User: The target is the DUF4256 domain-containing protein from Facklamia hominis, possibly a single domain of it: MKVLAGETWPFAGLILLDCYQKAPKERESLCYDQTARLGRKKFPPVSSVLEELAHLGSDLLTPDQYLAIQALLPLDEKGSSWLLTPPAIRELGGALFGDYRYQTSFIYHNGTESYYKERGFRTYLLLTDWPKP

The starting design is a 66-residue minibinder: SPEKPFKILVPSDLDPSLYEEVYENAHRQGPRYFRRSLLKLDEDGSGEITLEEFRRHVEIVPVPVQ

Folding the sequences together gives this model.
Amino acid sequence: MKVLAGETWPFAGLILLDCYQKAPKERESLCYDQTARLGRKKFPPVSSVLEELAHLGSDLLTPDQYLAIQALLPLDEKGSSWLLTPPAIRELGGALFGDYRYQTSFIYHNGTESYYKERGFRTYLLLTDWPKP
Amino acid sequence: SPEKPFKILVPSDLDPSLYEEVYENAHRQGPRYFRRSLLKLDEDGSGEITLEEFRRHVEIVPVPVQ
Repeated sequence: MKVLAGETWPFAGLILLDCYQKAPKERESLCYDQTARLGRKKFPPVSSVLEELAHLGSDLLTPDQYLAIQALLPLDEKGSSWLLTPPAIRELGGALFGDYRYQTSFIYHNGTESYYKERGFRTYLLLTDWPKP
Repeated sequence: SPEKPFKILVPSDLDPSLYEEVYENAHRQGPRYFRRSLLKLDEDGSGEITLEEFRRHVEIVPVPVQ
């Protein structure tokens, strides 16, 4: 599969990417995963990011994938997005998210149980079965 | 257009004559993904995402290659 100009393309092929400007309500106010959601004593969200991903059959961007996309298409200029969190961080109770401010992409952390009304998530679908001539 | 909520990222040297096939391929591969995402973009009625509806919400974006 071809790679982007001078950069390692961090996907296995062509992708269909979720580039919403304003997150759908279903994508906001979610904590990271089901374990975090069920562990909340107050104001549990109605779902979690990883539960929604399972329903969609799609993938969450890793921090490296997110930064590569941000170099081409600034995302999250007003909101933020949860990112696929390395297991070592998740095991300690943390999760990652990113945004775009001051013409710069940032990667942040918070507890897996946290959520915020302007934080959603972005998905991609890897396009397989691309026909050859 | 920055307004379209979905983009297909393709290498800039992909022959534009193949773009219709790219749309058709993407439309075929993700009906659950599209149903939960595209229908929430105010295209009610059918419960099915047609290729025409898909194209209204998806832009092919060529990205530079070297």

What does the site look like?

Expert: Every structure and binding outcome here is computed, not measured. The binder's first strand pairs backbone to backbone with target Ile15 and Leu17. Its first helix runs from target Trp130 across Leu127 and Leu16 toward Glu52, His55 and Leu56. Each variant is compared with the reference, the best design so far.

User: What do F6I and L18N do?

Expert: The variant underperforms in silico. Strand residue Ile6 keeps phenylalanine's contact with target Asp18, but polar Asn18 in the first helix loses leucine's packing against target Trp130. That may be the cost, though neither mutation is isolated.

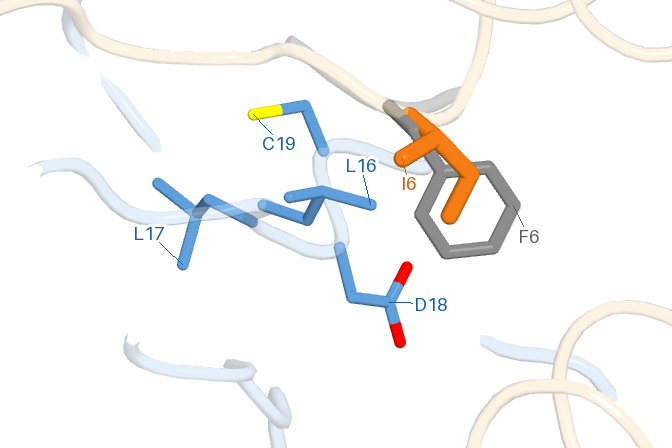
F6I near target Leu16 and Asp18, with the old side chain gray, the new one orange and target residues blue. Here and below, any dashes link polar atoms that lie close in one sampled model; the discussion ignores those that don't recur across predictions.

User: And E21I with V65A?

Expert: Predicted binding is much weaker. Helix residue Glu21 lies against target Trp130 and Pro131, while Ile21 reaches only Trp130. Loop position 65 has no stable contact either way. These local changes hardly explain so large a loss.

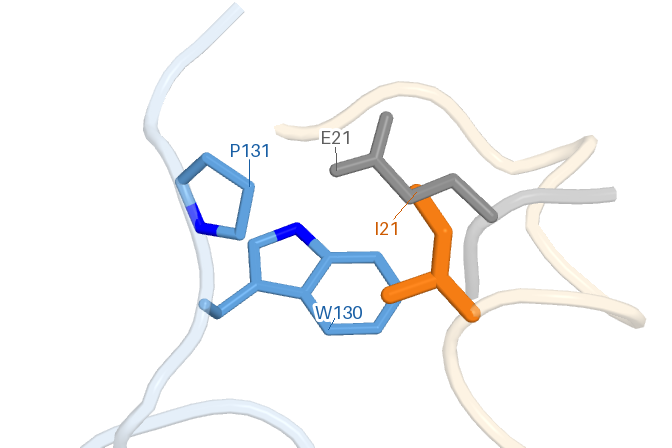
E21I beside target Trp130 and Pro131.

User: What about I8L and S37V?

Expert: Together they are predicted to be harmless, and the reference stays. Strand residue Leu8 touches target Leu14 as well as Leu16. Helix position 37 trades a hydrogen bond to target Arg27 for packing against Leu56, so the changes may offset each other.

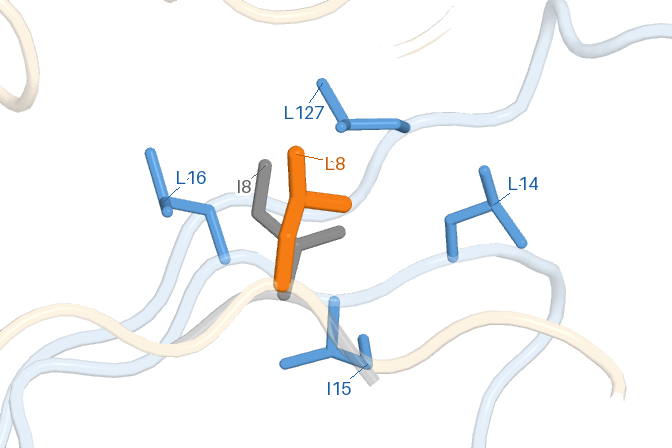
I8L near target Leu14, Leu16 and Leu127.

User: How does P5R fare?

Expert: It outperforms the start in silico and becomes the reference. Pro5, in the loop before the first strand, makes backbone hydrogen bonds to target Cys19 and Tyr20. Arg5 keeps the Cys19 bond, packs against target Asp18 and Tyr20, and forms a salt bridge with Asp18. These additions apparently outweigh any repulsion from target Arg27 nearby.

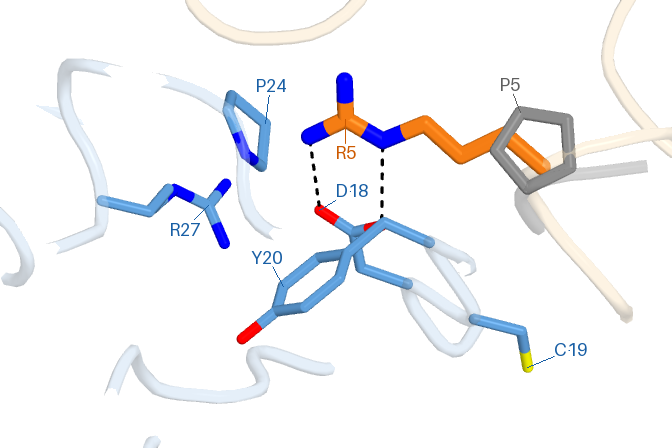
P5R among target Asp18, Tyr20 and Arg27.

User: What does Q66E do?

Expert: Predicted binding is about the same, so Gln66 stays. This terminal residue only grazes target Gly6 and Glu7. Glutamate rests against Gly6 but finds no partner for its charge.

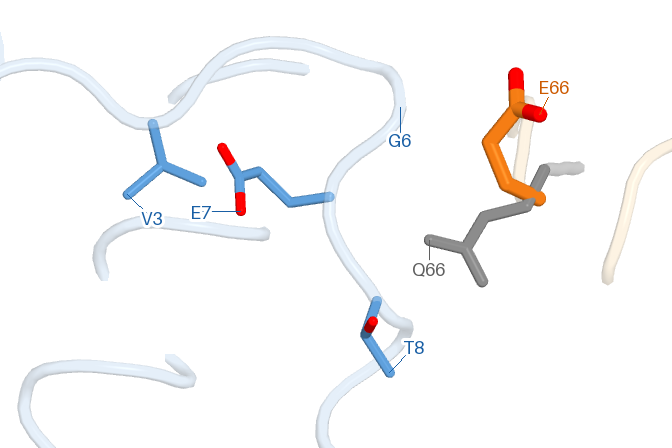
Q66E near target Gly6 and Glu7.

User: And R5Q, F6L and E21L together?

Expert: They are computed to be unfavorable. Neutral Gln5 retains the backbone bond to target Cys19 but loses the Asp18 salt bridge, a plausible cause. Binder Leu6 still meets target Asp18, while position 21 moves from target Trp130 to Pro131, which could also contribute.

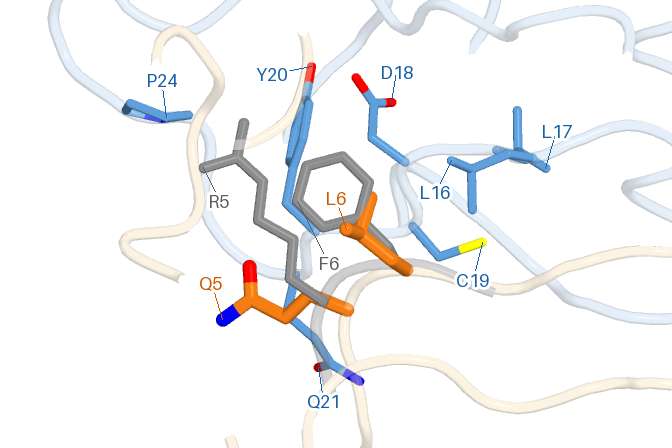
R5Q and F6L beside target Asp18, Cys19 and Tyr20.

User: What happens with L14F, F54L and P64E?

Expert: The result is a predicted gain, and all three enter the reference. Binder Leu14, in a loop, only brushes target Trp130, whereas the larger Phe14 packs against both Trp130 and the target's own Leu14. Position 54, in the second helix, gives up a faint contact with target Leu16. Loop position 64 leaves target Lys2 and Val3 and now just skims Leu72. Better hydrophobic coverage by the ring is a likely explanation, but credit belongs to the set.

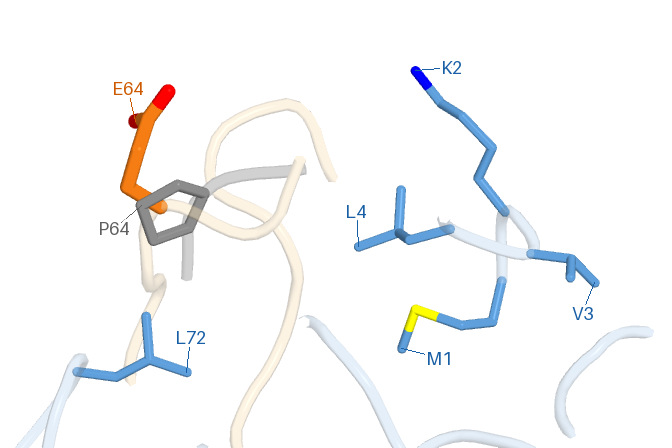
P64E near target Lys2, Val3 and Leu72.

User: What about E3D, I8L and R28P?

Expert: That is a large predicted loss, and the binder shifts on the target. Pro28 removes arginine's salt bridge to target Asp129 and, lacking a backbone NH, may disrupt the first helix. Binder Leu8 also loses target Leu127, and loop position 3 loses a marginal contact with target Gln21.

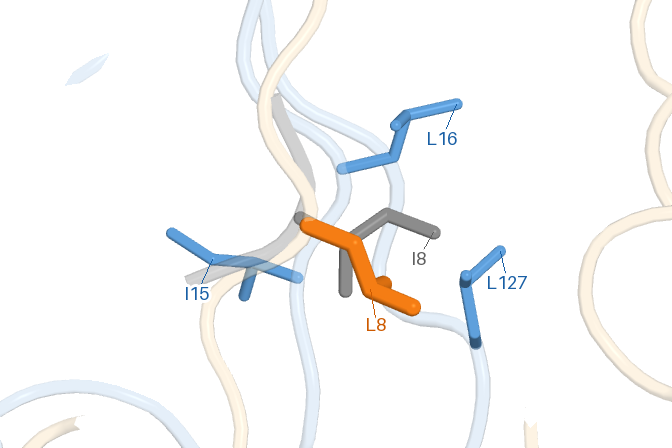
I8L beside target Ile15, Leu16 and Leu127.

User: How do R5P, G30A and R36N fare?

Expert: They underperform in silico. Binder Pro5 gives up the salt bridge to target Asp18. In the helix, Arg36 hydrogen-bonds to target His55 and lies against it and Leu56, both of which the shorter Asn36 scarcely reaches. Either loss could matter. Position 30 only grazes target Leu125 in both forms.

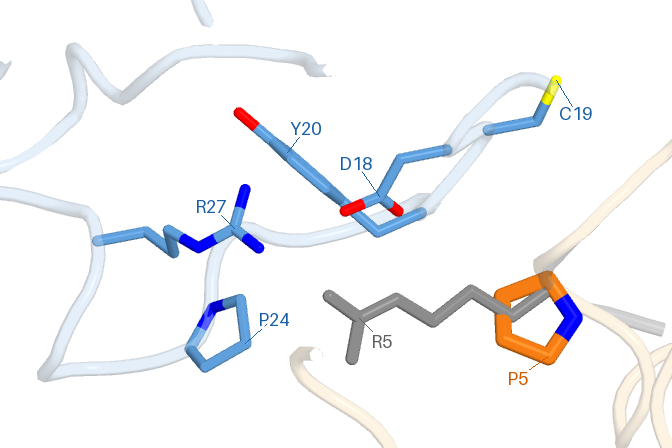
R5P near target Asp18, Cys19 and Tyr20.

User: And L18F, A26F and E64S?

Expert: Predicted binding is weaker. Helix residue Phe26 packs against target Leu16, Leu125 and Leu127, a patch alanine hardly reaches, and position 64 stays peripheral. However, binder Phe18 moves to target Pro133, and both it and binder Glu21 leave Trp130. Added bulk may come at the expense of covering that tryptophan.

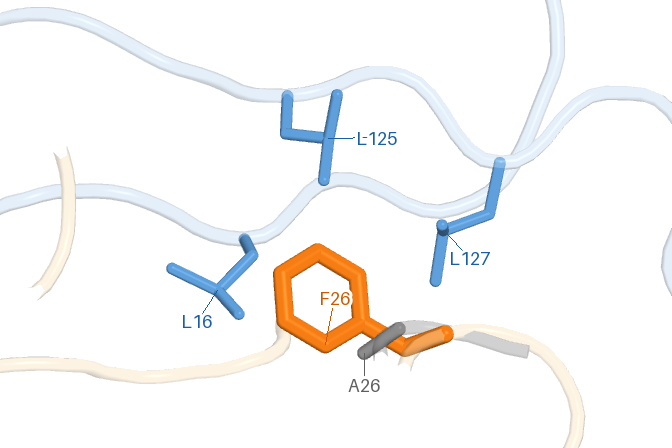
A26F among target Leu16, Leu125 and Leu127.

User: What do I8E and Q29G do?

Expert: They are predicted to be very harmful, with no reliable placement of the binder. Binder Ile8 normally sits against target Leu16 and Leu127, where burying a charge should be costly. Helix residue Gln29 hydrogen-bonds to target Thr128 and the Leu126 backbone, and glycine has no side chain to do so. Either mutation could be responsible.

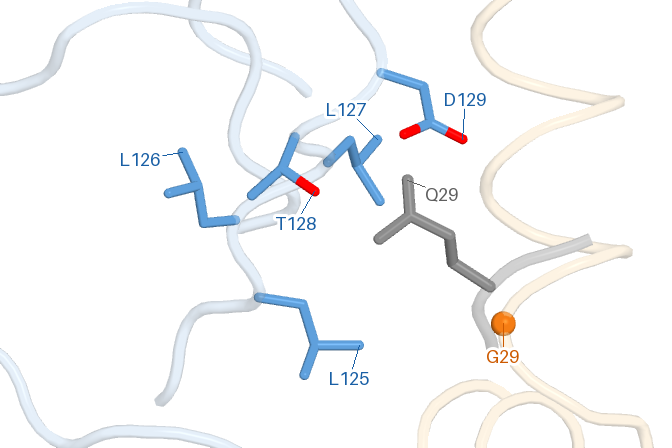
Q29G near target Leu126, Leu127 and Thr128.

User: What about I8L, F34M and V65I?

Expert: The combination is computed to be unfavorable. Each keeps its partners: Leu8 on target Leu16 and Leu127, helix residue Met34 on target Leu16, and Ile65 on target Trp9. Elsewhere, binder Asn25 loses target Asp129, but the contacts single out no mutation.

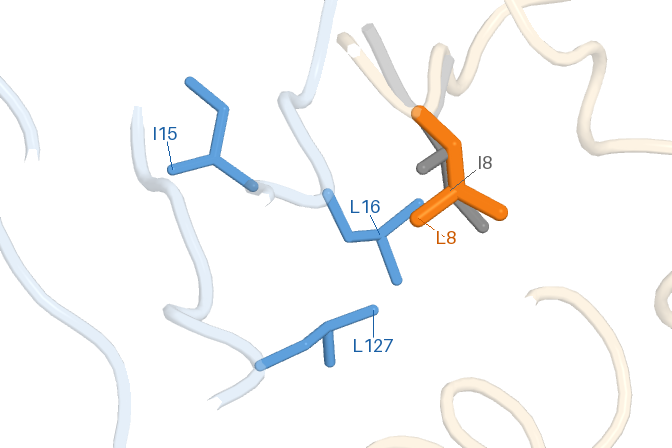
I8L with target Ile15, Leu16 and Leu127.

User: And S12A with L38I?

Expert: Predicted binding is stronger, and both are carried into the reference. Neither loop position 12 nor helix position 38 holds a stable target contact before or after. Binder Phe34 gains packing against target Leu125, while Gln29 loses its bond to target Leu126. The benefit may be indirect, since the contacts don't readily explain it.

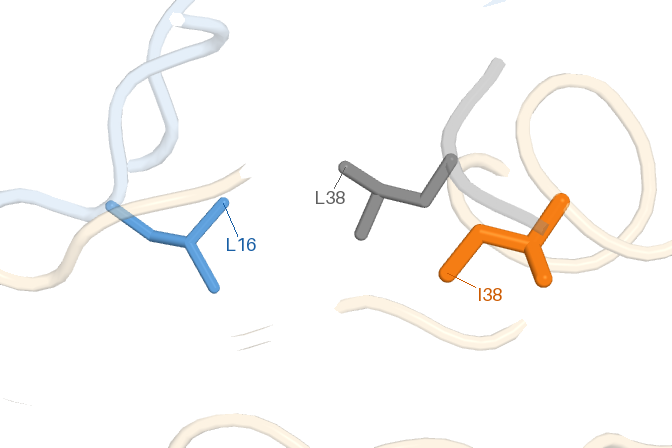
L38I shown with target Leu16.

User: How do K7I and A26E fare?

Expert: They underperform by a wide margin in silico, and the binder changes position. Strand residue Ile7 preserves the backbone bond to target Leu17 but loses lysine's reach to Leu73. Binder Glu26 puts a charge near target Leu16 and Leu127, probably a poor match, and binder Gln29 loses its packing on that Leu127.

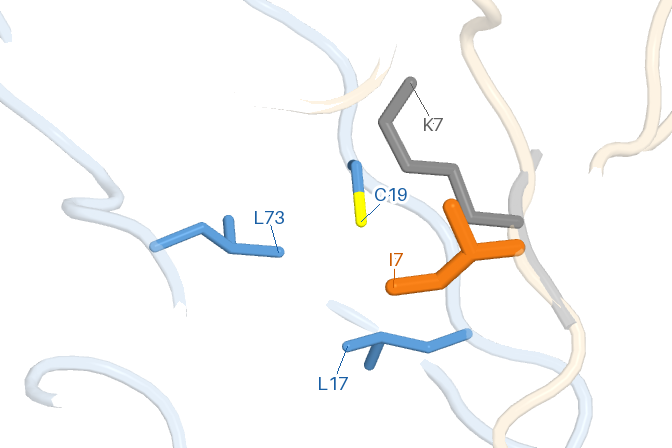
K7I near target Leu17, Cys19 and Leu73.

User: What does Y33V do alone?

Expert: It gives a predicted loss. Helix residue Tyr33 packs against target Leu56, Ser58, Thr123 and Leu125 and hydrogen-bonds to Thr123. Valine retains only Leu56, presumably because it is too short and has no hydroxyl.

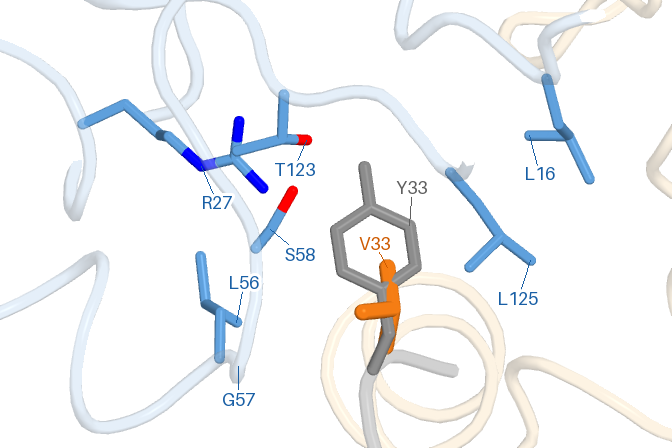
Y33V among target Leu56, Ser58, Thr123 and Leu125.

User: And Q29N?

Expert: It is computed to be neutral, so the reference keeps Gln29. The shorter amide loses packing against target Leu127 and the bond to the Thr128 backbone, yet still hydrogen-bonds to that threonine's side chain, which may be enough.

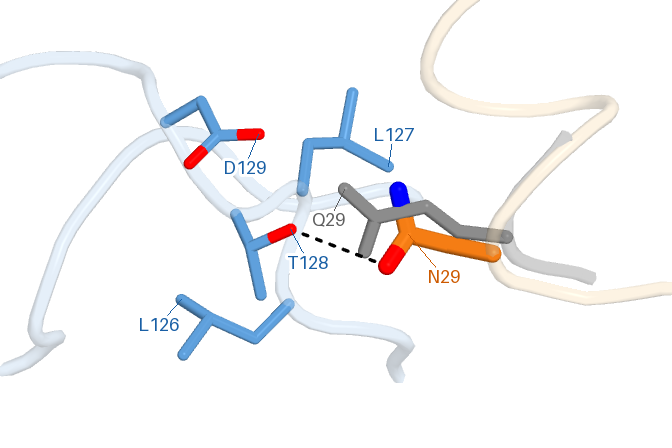
Q29N beside target Leu127 and Thr128.

User: What about Y33H?

Expert: The mutation is predicted to be harmful. Binder His33 holds none of tyrosine's contacts steadily. Nearby, binder Arg32 loses its bonds to the backbone of target Ala54 and His55, and Arg36 its salt bridge to target Glu52. A smaller, more polar ring seems unable to anchor this stretch of helix.

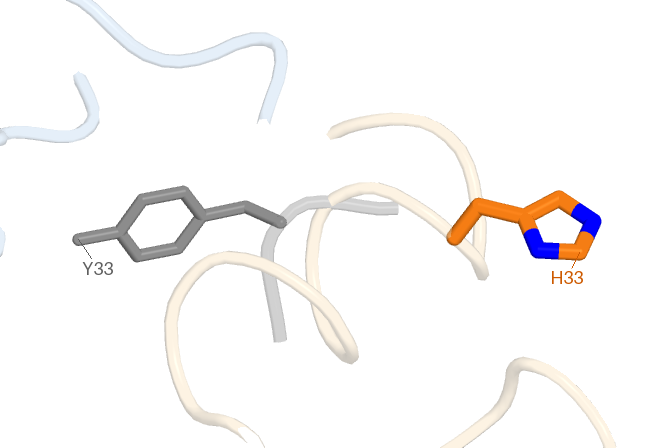
Y33H with the old binder overlaid on the new pose and no target residue near enough to draw.

User: What happens with R5L, F14L and I38L?

Expert: Predicted binding is far weaker. Binder Leu5 loses the salt bridge to target Asp18, and binder Leu14 keeps target Trp130 but not target Leu14. Binder Leu38 gains contacts with target Tyr20, Pro24 and Arg27, evidently without compensating. Each mutation removes a residue from an earlier predicted gain, so the cost may be shared.

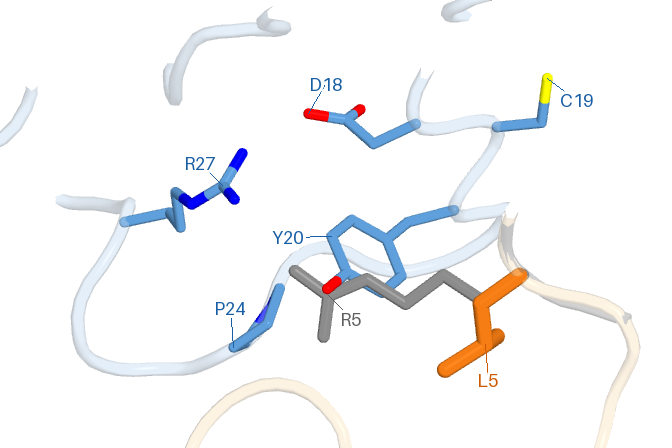
R5L near target Asp18, Tyr20 and Pro24.

User: And R5W with V63I?

Expert: The pair is computed to be strongly unfavorable. Binder Trp5 covers target Tyr20 and Pro24 but cannot form a salt bridge with Asp18, suggesting that bulk does not replace charge. Position 63, in the second strand, also moves from target Leu72 to Trp9, which may add to the loss.

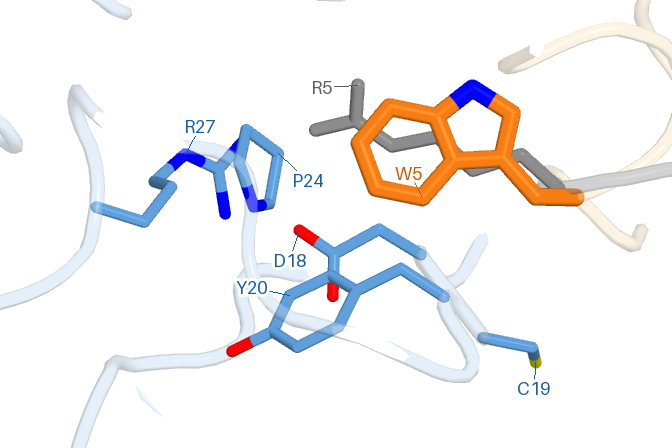
R5W beside target Asp18, Tyr20 and Pro24.

User: Which design is best overall?

Expert: The one carrying P5R, S12A, L14F, L38I, F54L and P64E. It far outperforms the start in silico, and its interface is predicted with confidence.

Its sequence is: SPEKRFKILVPADFDPSLYEEVYENAHRQGPRYFRRSILKLDEDGSGEITLEELRRHVEIVPVEVQ

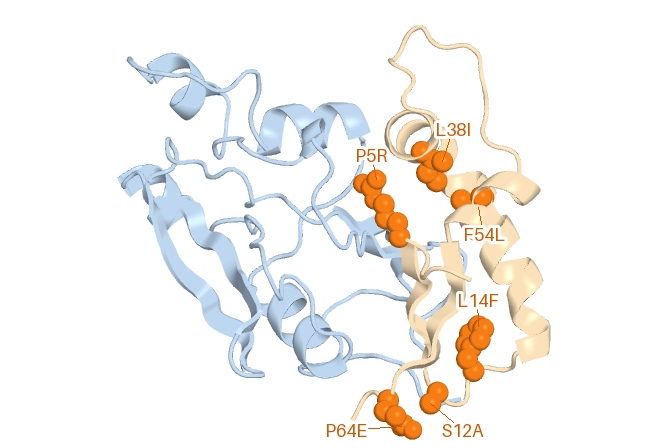
The final complex, with the target pale blue, the binder pale orange and side chains that differ from the start as orange spheres.

User: What does this target want from a binder?

Expert: The predictions favor a strand paired with target Ile15 and Leu17, preceded by Arg5 reaching target Asp18. Arginine is helpful on its own, and every variant replacing it underperforms, though always alongside other mutations. On the strand, they favor a hydrophobic residue such as Ile8 against target Leu16 and Leu127.

In the helix, binder Tyr33 has the clearest support, offering a large ring and a hydrogen bond to target Thr123. Position 29 accepts either glutamine or asparagine facing target Thr128. Combined mutations suggest keeping binder Phe14, Leu18 and Glu21 around target Trp130, Arg28 opposite target Asp129, and Arg36 against target His55.

The predictions disfavor valine or histidine at binder position 33 and, less certainly, acidic residues at 8 or 26 and proline or glycine at 28 and 29, respectively. Extra hydrophobic contact does not assure a predicted gain when existing anchors are lost.